Exposed valine, leucine and proline side chains lie among charged and polar groups at this site on a YlxR domain-containing protein from Actinomycetes. A binder therefore faced the problem of covering greasy surface while leaving the neighbouring charges with a partner or with water. Every structure and change in binding described here was predicted by computation, and none was observed experimentally.

Target sequence: MARGRAVPRRTCVGCRICTTKSDLLRLVVVEGSVVPDPRGRLPGRGASLHPDLACLELAERRRAFPRAFRRAGPLEVRTLRQWLESQQDGS

Starting nanobody: QVQLQESGGGLVQPGGSLRLSCAASGFTSSTPFDYWVRQAPEKGLEWVSVIWPDGGATYYADSVKGRFTVSRDNAKNTLYLQMNSLKPEDAAQYYCAKLLVTSSNTLKAVRGQGTQVTVSS

Predicted complex (target, then binder):
Amino acid sequence: MARGRAVPRRTCVGCRICTTKSDLLRLVVVEGSVVPDPRGRLPGRGASLHPDLACLELAERRRAFPRAFRRAGPLEVRTLRQWLESQQDGS
Amino acid sequence: QVQLQESGGGLVQPGGSLRLSCAASGFTSSTPFDYWVRQAPEKGLEWVSVIWPDGGATYYADSVKGRFTVSRDNAKNTLYLQMNSLKPEDAAQYYCAKLLVTSSNTLKAVRGQGTQVTVSS
């Protein structure tokens, strides 16, 4: 078995499964809100999440976003939630 | 060096329409998304709408869904917010915002001065 180059891997902050980076949605914080970075091009601290509502709920229950972003307070997720809903309905 | 300038606010009657514009200058790289926020008296900053370019994805606050439409004109480097069926609760200072990647590889939100929307009979 020969692998020429390692593909990037990341861990979903909701379900904690490590998988290829391209399977996950990158998230950033903007003005206290967790916002999708679908192209994954933003610099700085990010988090990775499977792009589904189940993993969002797991991340919220685990309080994963403040830890992942090293922020003290709660972070708003309504933008992310609606984005996930929109991808399911009309992508 | 980067600048955002909002325009198009004003006084309208309930049920009226306004189109807000946000002209951007000085940005040298594409931004990952653009957004509108608003600030009303005695309320915190509220995210109104977000547009992710190239994918067509949008976000709208529940209070404005079906009434507001965000769009971009990439050739003019201009962001728009079409506001229809305006209600008194939409009265606020509206700001457009874009993200800037700094030379130190950090993310910074850039906002304009804002434009006032007033809705009264």

Residues are numbered sequentially along each chain, not by an antibody scheme. Each round made one swap in the template, the best nanobody up to that point, and was judged against it.

The first round put threonine in place of Trp52, a CDR2 residue that lay against the target's Val35, Pro36, Pro38, Thr79 and Trp83. The swap was predicted to be harmful, and the variant could not be placed reliably on the target. Threonine probably could not reproduce the broad indole surface that spanned strand, loop and helix.

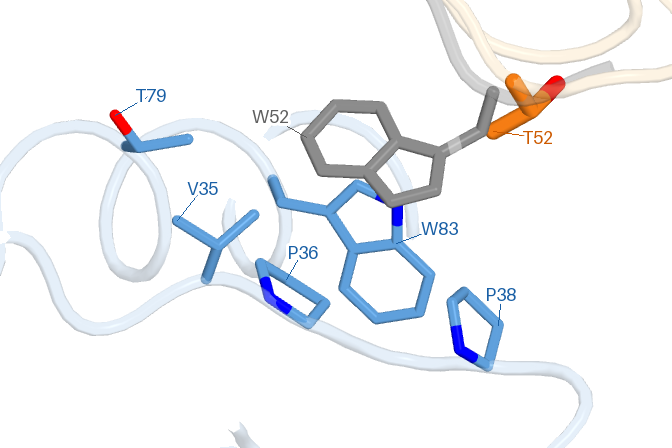
Threonine (orange) in place of Trp52 (gray), laid onto the earlier pose, with target residues Val35, Pro36, Pro38, Thr79 and Trp83 in blue. In every panel, a dashed line is a polar contact in that particular model; the text goes by what most predictions agree on, which may be fewer bonds.

In CDR1, leucine was tried in place of Phe33, which touched the target's Val35. This was expected to hurt. No dependable binding geometry emerged, suggesting that hydrophobic character alone was not enough here.

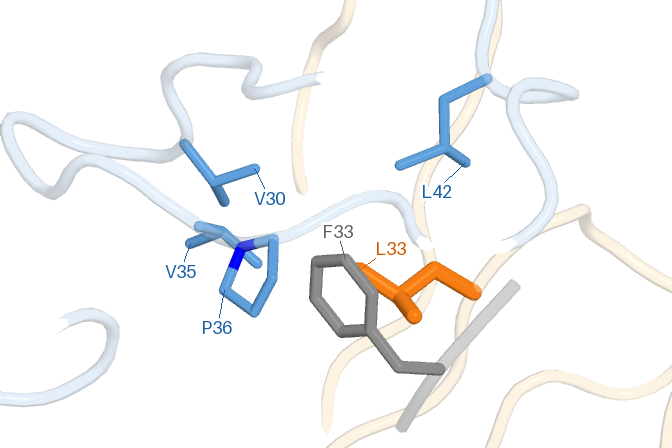
Leucine in place of Phe33, near target Val30, Val35, Pro36 and Leu42.

Valine in place of Phe33 altered the same contact with target Val35. The prediction was that it would hurt, and the pose was again uncertain. A short, branched side chain may have failed to reach the strand as the flat ring did.

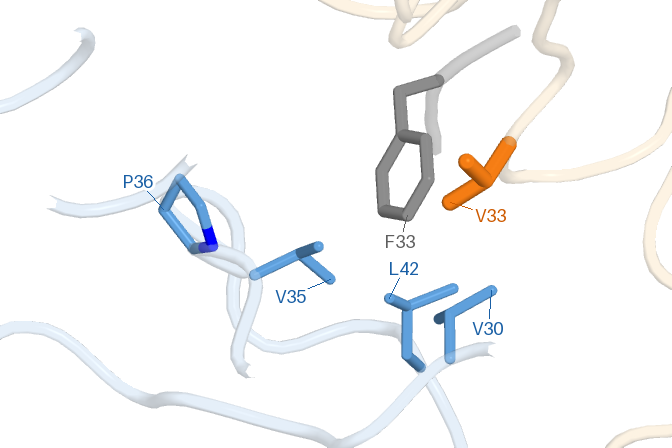
Valine in place of Phe33, with target Val30, Val35, Pro36 and Leu42.

Next came aspartate in place of Ser30, a CDR1 residue with no consistent target contact. Predicted to be helpful, it entered the template. The aspartate found no steady partner in this round either, so the contacts did not explain the gain, though general attraction to an arginine-rich target may have contributed.

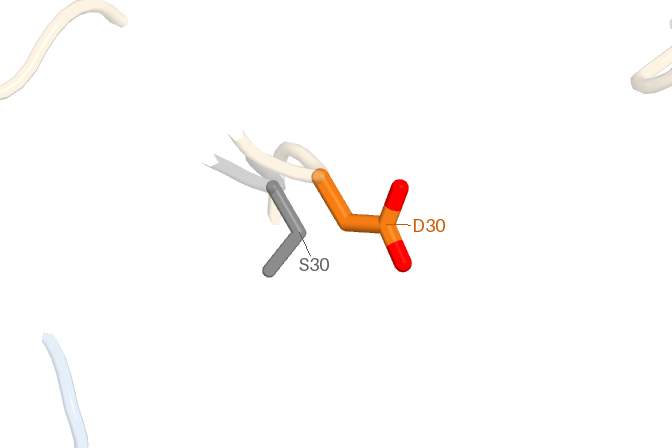
Aspartate in place of Ser30, with no target residue near enough to draw.

Glycine went in place of Ala109 in CDR3, where the alanine rested against the target's Glu31. The swap was expected to hurt badly and left no trustworthy pose. Losing the methyl group may have both removed a snug contact and made the loop more flexible.

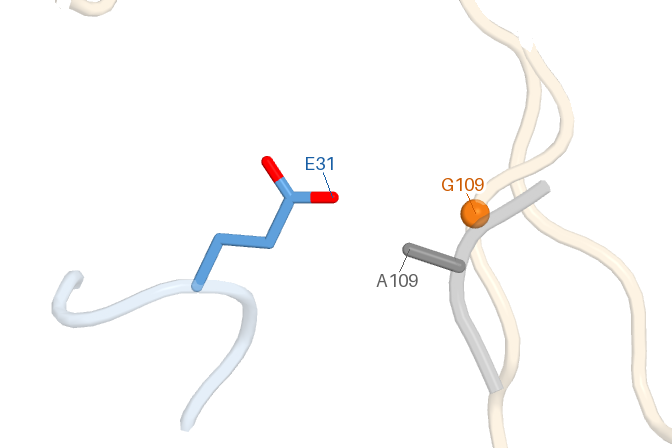
Glycine in place of Ala109, beside target Glu31.

The binder's Tyr35 lay against target Val30 and Glu31 and hydrogen-bonded to the latter. Glutamate in its place was predicted to be very harmful, with the arrangement of the complex unresolved. The likely cause was the loss of the ring, compounded by a negative charge set beside the target's own carboxylate.

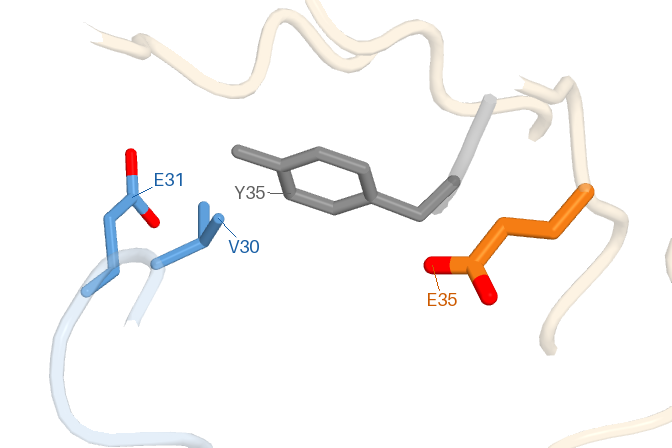
Glutamate in place of Tyr35, beside target Val30 and Glu31.

Serine in place of Ala57 changed a CDR2 residue that only grazed Trp83, Ser86 and Gln87 on the target's helix. It was expected to hurt, although the serine formed a hydrogen bond to Gln87. That bond perhaps failed to repay the cost of taking both polar groups away from water.

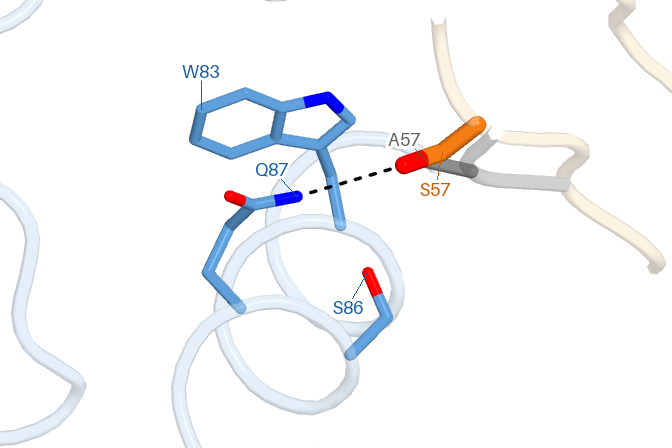
Serine in place of Ala57, near target Trp83, Ser86 and Gln87.

Another round placed leucine in place of Pro32, which sat against the target's Leu42. This was predicted to be strongly harmful, and no convincing pose was found. Proline restricts the backbone, so it plausibly shaped CDR1 as well as supplying a compact nonpolar contact.

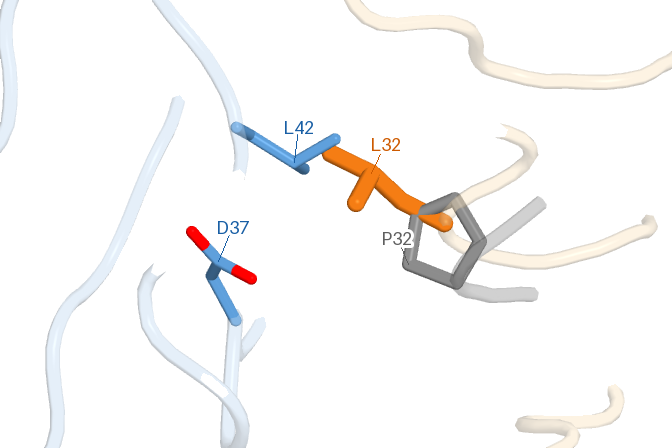
Leucine in place of Pro32, laid onto the earlier pose, with target Asp37 and Leu42.

Tyrosine in place of Phe33 added a hydroxyl to a ring that, in this template, touched target Val30 and Val35. The addition was predicted to be harmful. The new ring met Val35 and Leu42, while the binder's Leu107 lost its contact with Leu42. The hydroxyl may have suited this greasy patch poorly and disturbed the packing nearby.

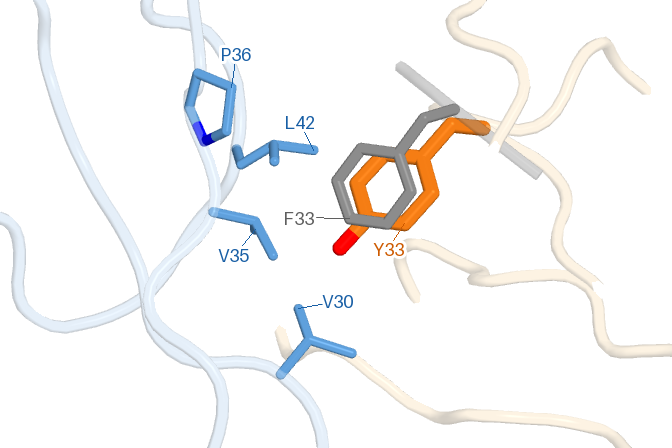
Tyrosine in place of Phe33, among target Val30, Val35, Pro36 and Leu42.

Leucine in place of Phe33 was then tried on the template carrying Asp30, where the ring met target Val30 and Val35. As before, it was expected to hurt and gave no reliable placement. Taken together, the swaps here suggested a preference for a flat, wholly nonpolar ring.

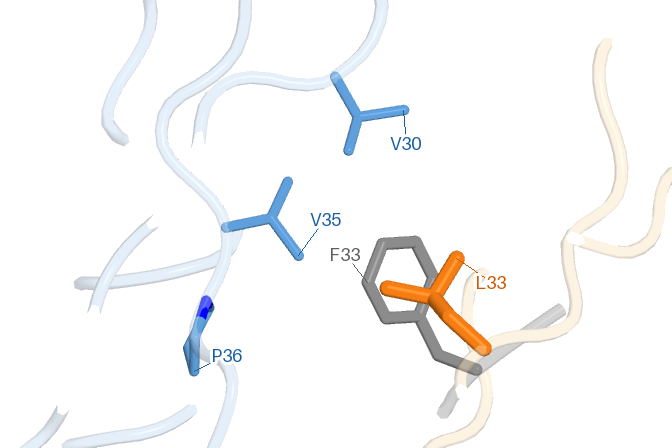
Leucine in place of Phe33, beside target Val30, Val35 and Pro36.

In CDR3, valine went in place of Leu107, which touched the target's loop at Leu42 and Pro43. The swap was expected to help and was carried forward. Valine kept both contacts, and the binder's Leu99 regained a contact with Leu42 that it had made in the starting design. The altered shape may have let its neighbour settle more closely.

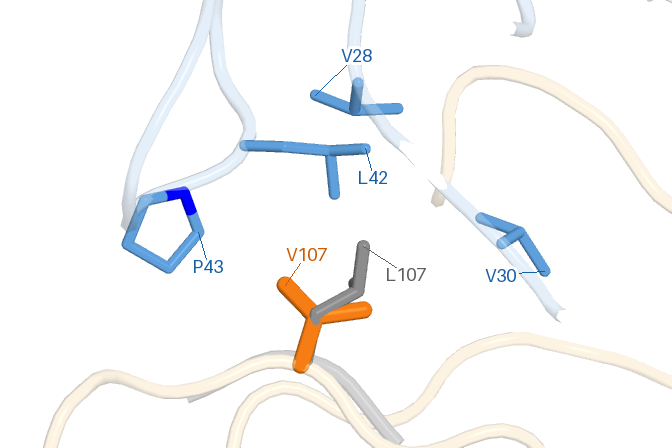
Valine in place of Leu107, with target Val28, Val30, Leu42 and Pro43.

Tyrosine in place of Val107 followed, replacing the side chain that now lay on target Leu42 and Pro43. It was predicted to be helpful and displaced valine from the template. Tyrosine packed against target Val28 and Leu42 and hydrogen-bonded to the backbone of Val29, although the binder's Asn105 lost touch with Pro43. It probably gained by covering nonpolar surface while reaching a polar partner on the strand.

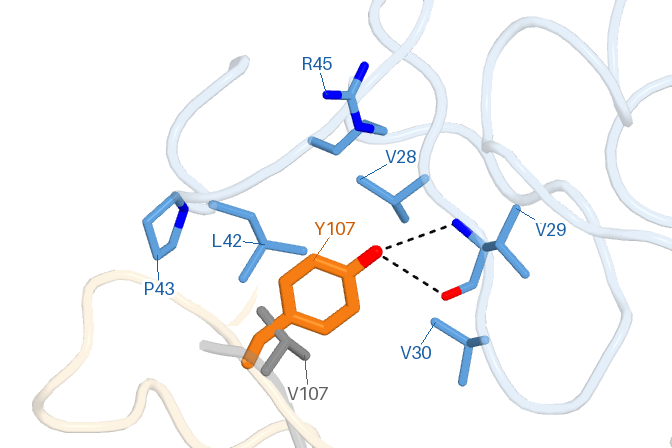
Tyrosine in place of Val107, with target Val28, Val29, Val30, Leu42, Pro43 and Arg45.

Aspartate was put in place of Trp52, which at this stage touched target Val35, Pro36, Pro38, Thr79 and Trp83 and hydrogen-bonded to the Pro36 backbone. This was expected to hurt severely, and the variant had no well-defined pose. A small carboxylate would presumably be costly to bury there, and it could not donate the indole's hydrogen bond.

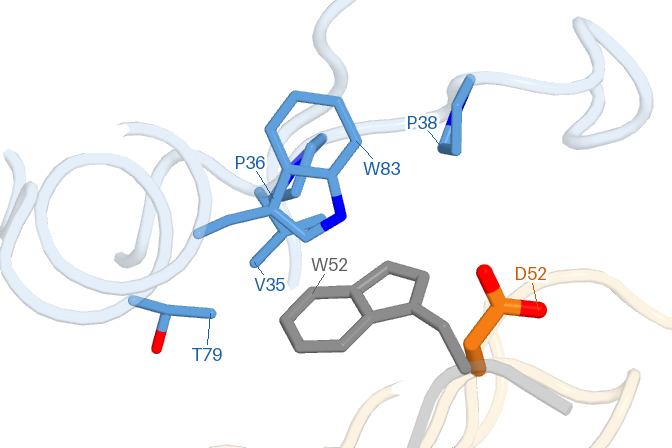
Aspartate in place of Trp52, near target Val35, Pro36, Pro38, Thr79 and Trp83.

Threonine in place of Pro53 changed a CDR2 residue that made no lasting contact with the target. The swap was predicted to be helpful and was kept. Threonine made no steady contact either, but the binder's Thr31 now met target Leu42, while its Phe33 lost a contact with target Val28. The benefit was probably indirect, perhaps through an adjustment of neighbouring loops.

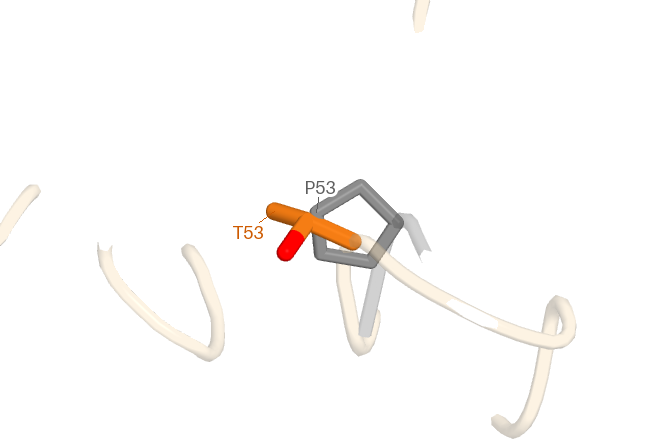
Threonine in place of Pro53, with no target residue close enough to show.

Valine was tried in place of Pro32, by then resting on both Asp37 and Leu42 of the target. It was predicted to be very harmful, leaving the binding geometry in doubt. Since valine is close to proline in size, the result pointed to the ring's shape and backbone constraint as the likely requirement.

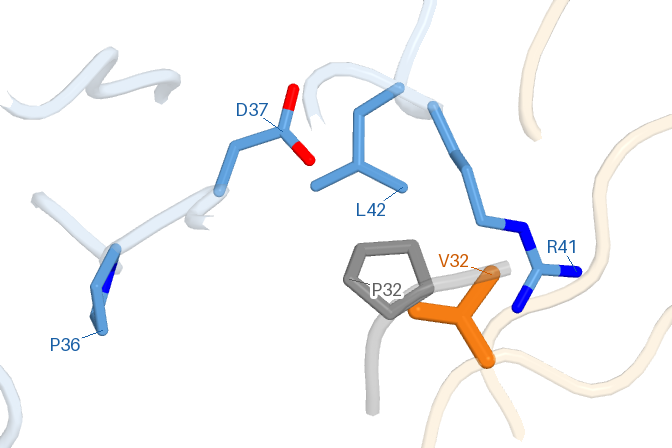
Valine in place of Pro32, near target Pro36, Asp37, Arg41 and Leu42.

Tyrosine in place of Trp52 exchanged one aromatic residue for another, where the indole covered target Val35, Pro36, Pro38 and Trp83 and bonded to the Pro36 backbone. The exchange was expected to hurt greatly, and no credible pose resulted. Aromatic character apparently could not substitute for the outline of the fused rings and the position of their hydrogen-bond donor.

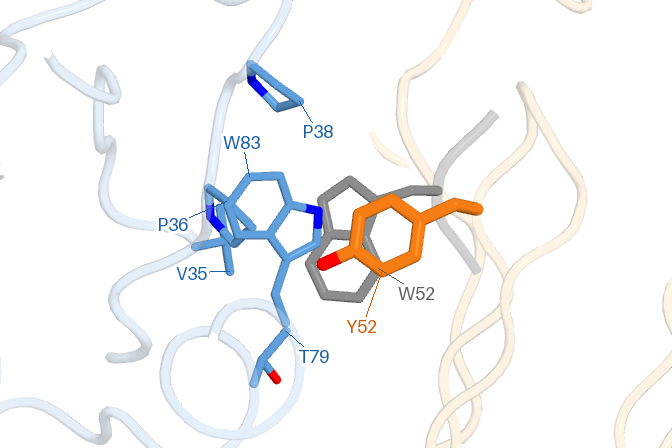
Tyrosine in place of Trp52, with target Val35, Pro36, Pro38, Thr79 and Trp83.

Serine went in place of Tyr59, a CDR2 residue lying along the target's helix at Arg78, Thr79 and Gln82. This was predicted to be highly harmful. Serine still touched Thr79 and Gln82, and hydrogen-bonded to Gln82, but no longer reached Arg78. The binder's Thr31, Pro32 and Trp52 also lost contacts with target Leu42, Asp37 and Val35, respectively, so the ring may have helped seat the whole nanobody.

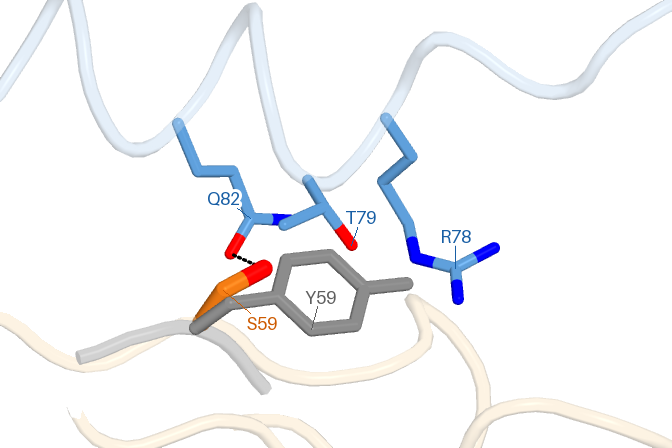
Serine in place of Tyr59, beside target Arg78, Thr79 and Gln82.

Asparagine in place of Tyr59 put an amide where the ring had met the same helical residues. It too was expected to hurt badly, and its placement was uncertain. A smaller polar group seemed unable to replace broad packing along the helix.

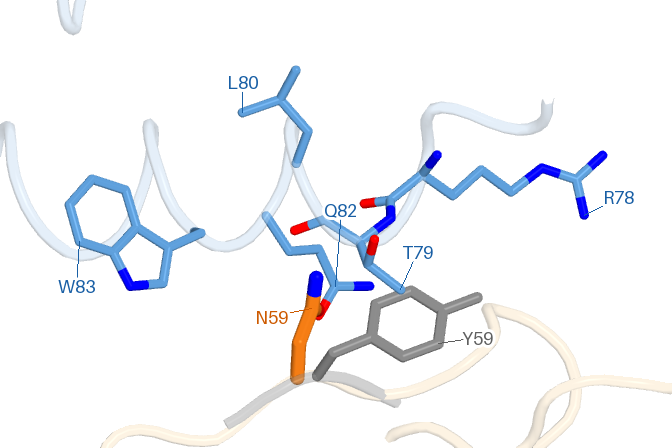
Asparagine in place of Tyr59, laid onto the earlier pose, with target Arg78, Thr79, Leu80, Gln82 and Trp83.

The best design carried aspartate in place of Ser30, threonine in place of Pro53 and tyrosine in place of Leu107. It was predicted to bind far better than the start, with a confidently modelled interface.

Its sequence: QVQLQESGGGLVQPGGSLRLSCAASGFTSDTPFDYWVRQAPEKGLEWVSVIWTDGGATYYADSVKGRFTVSRDNAKNTLYLQMNSLKPEDAAQYYCAKLLVTSSNTYKAVRGQGTQVTVSS

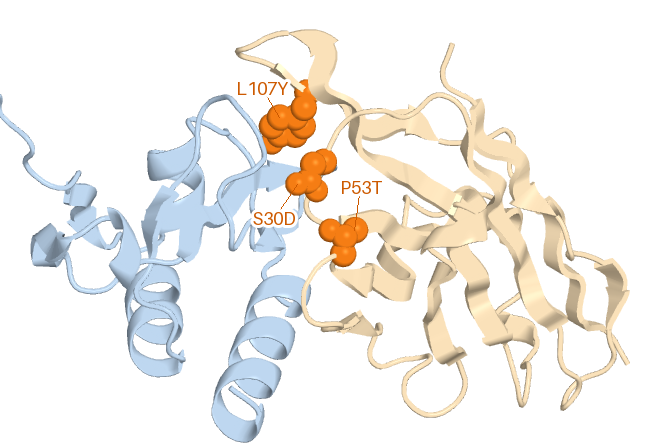
The whole final complex, with the target pale blue, the binder pale orange and the side chains that differ from the start as orange spheres.

In that model, the binder's Asp30 formed a salt bridge with target Arg41, a pairing not evident when the swap was made. Its Tyr107 lay on target Leu42 and Pro43 and kept the bond to the Val29 backbone. The binder's Asp54 and Arg111 paired with target Arg39 and Glu31, respectively, and its Trp47 hydrogen-bonded to target Ser33, but those positions were never varied.

Overall, the predictions favored a binder with closely fitted rings: tryptophan at 52 between strand and helix, phenylalanine at 33 on the target's valines, tyrosine at 35 beside target Glu31, tyrosine at 59 along the helix, and tyrosine at 107 reaching the strand backbone. Around these, they favored proline at 32, alanine at 57 and 109, aspartate at 30 and threonine at 53. They weighed against shrinking the aromatic anchors, adding a hydroxyl at 33, putting acids at 35 or 52, loosening the backbone at 32 or 109, and assuming that a new hydrogen bond would make up for lost packing.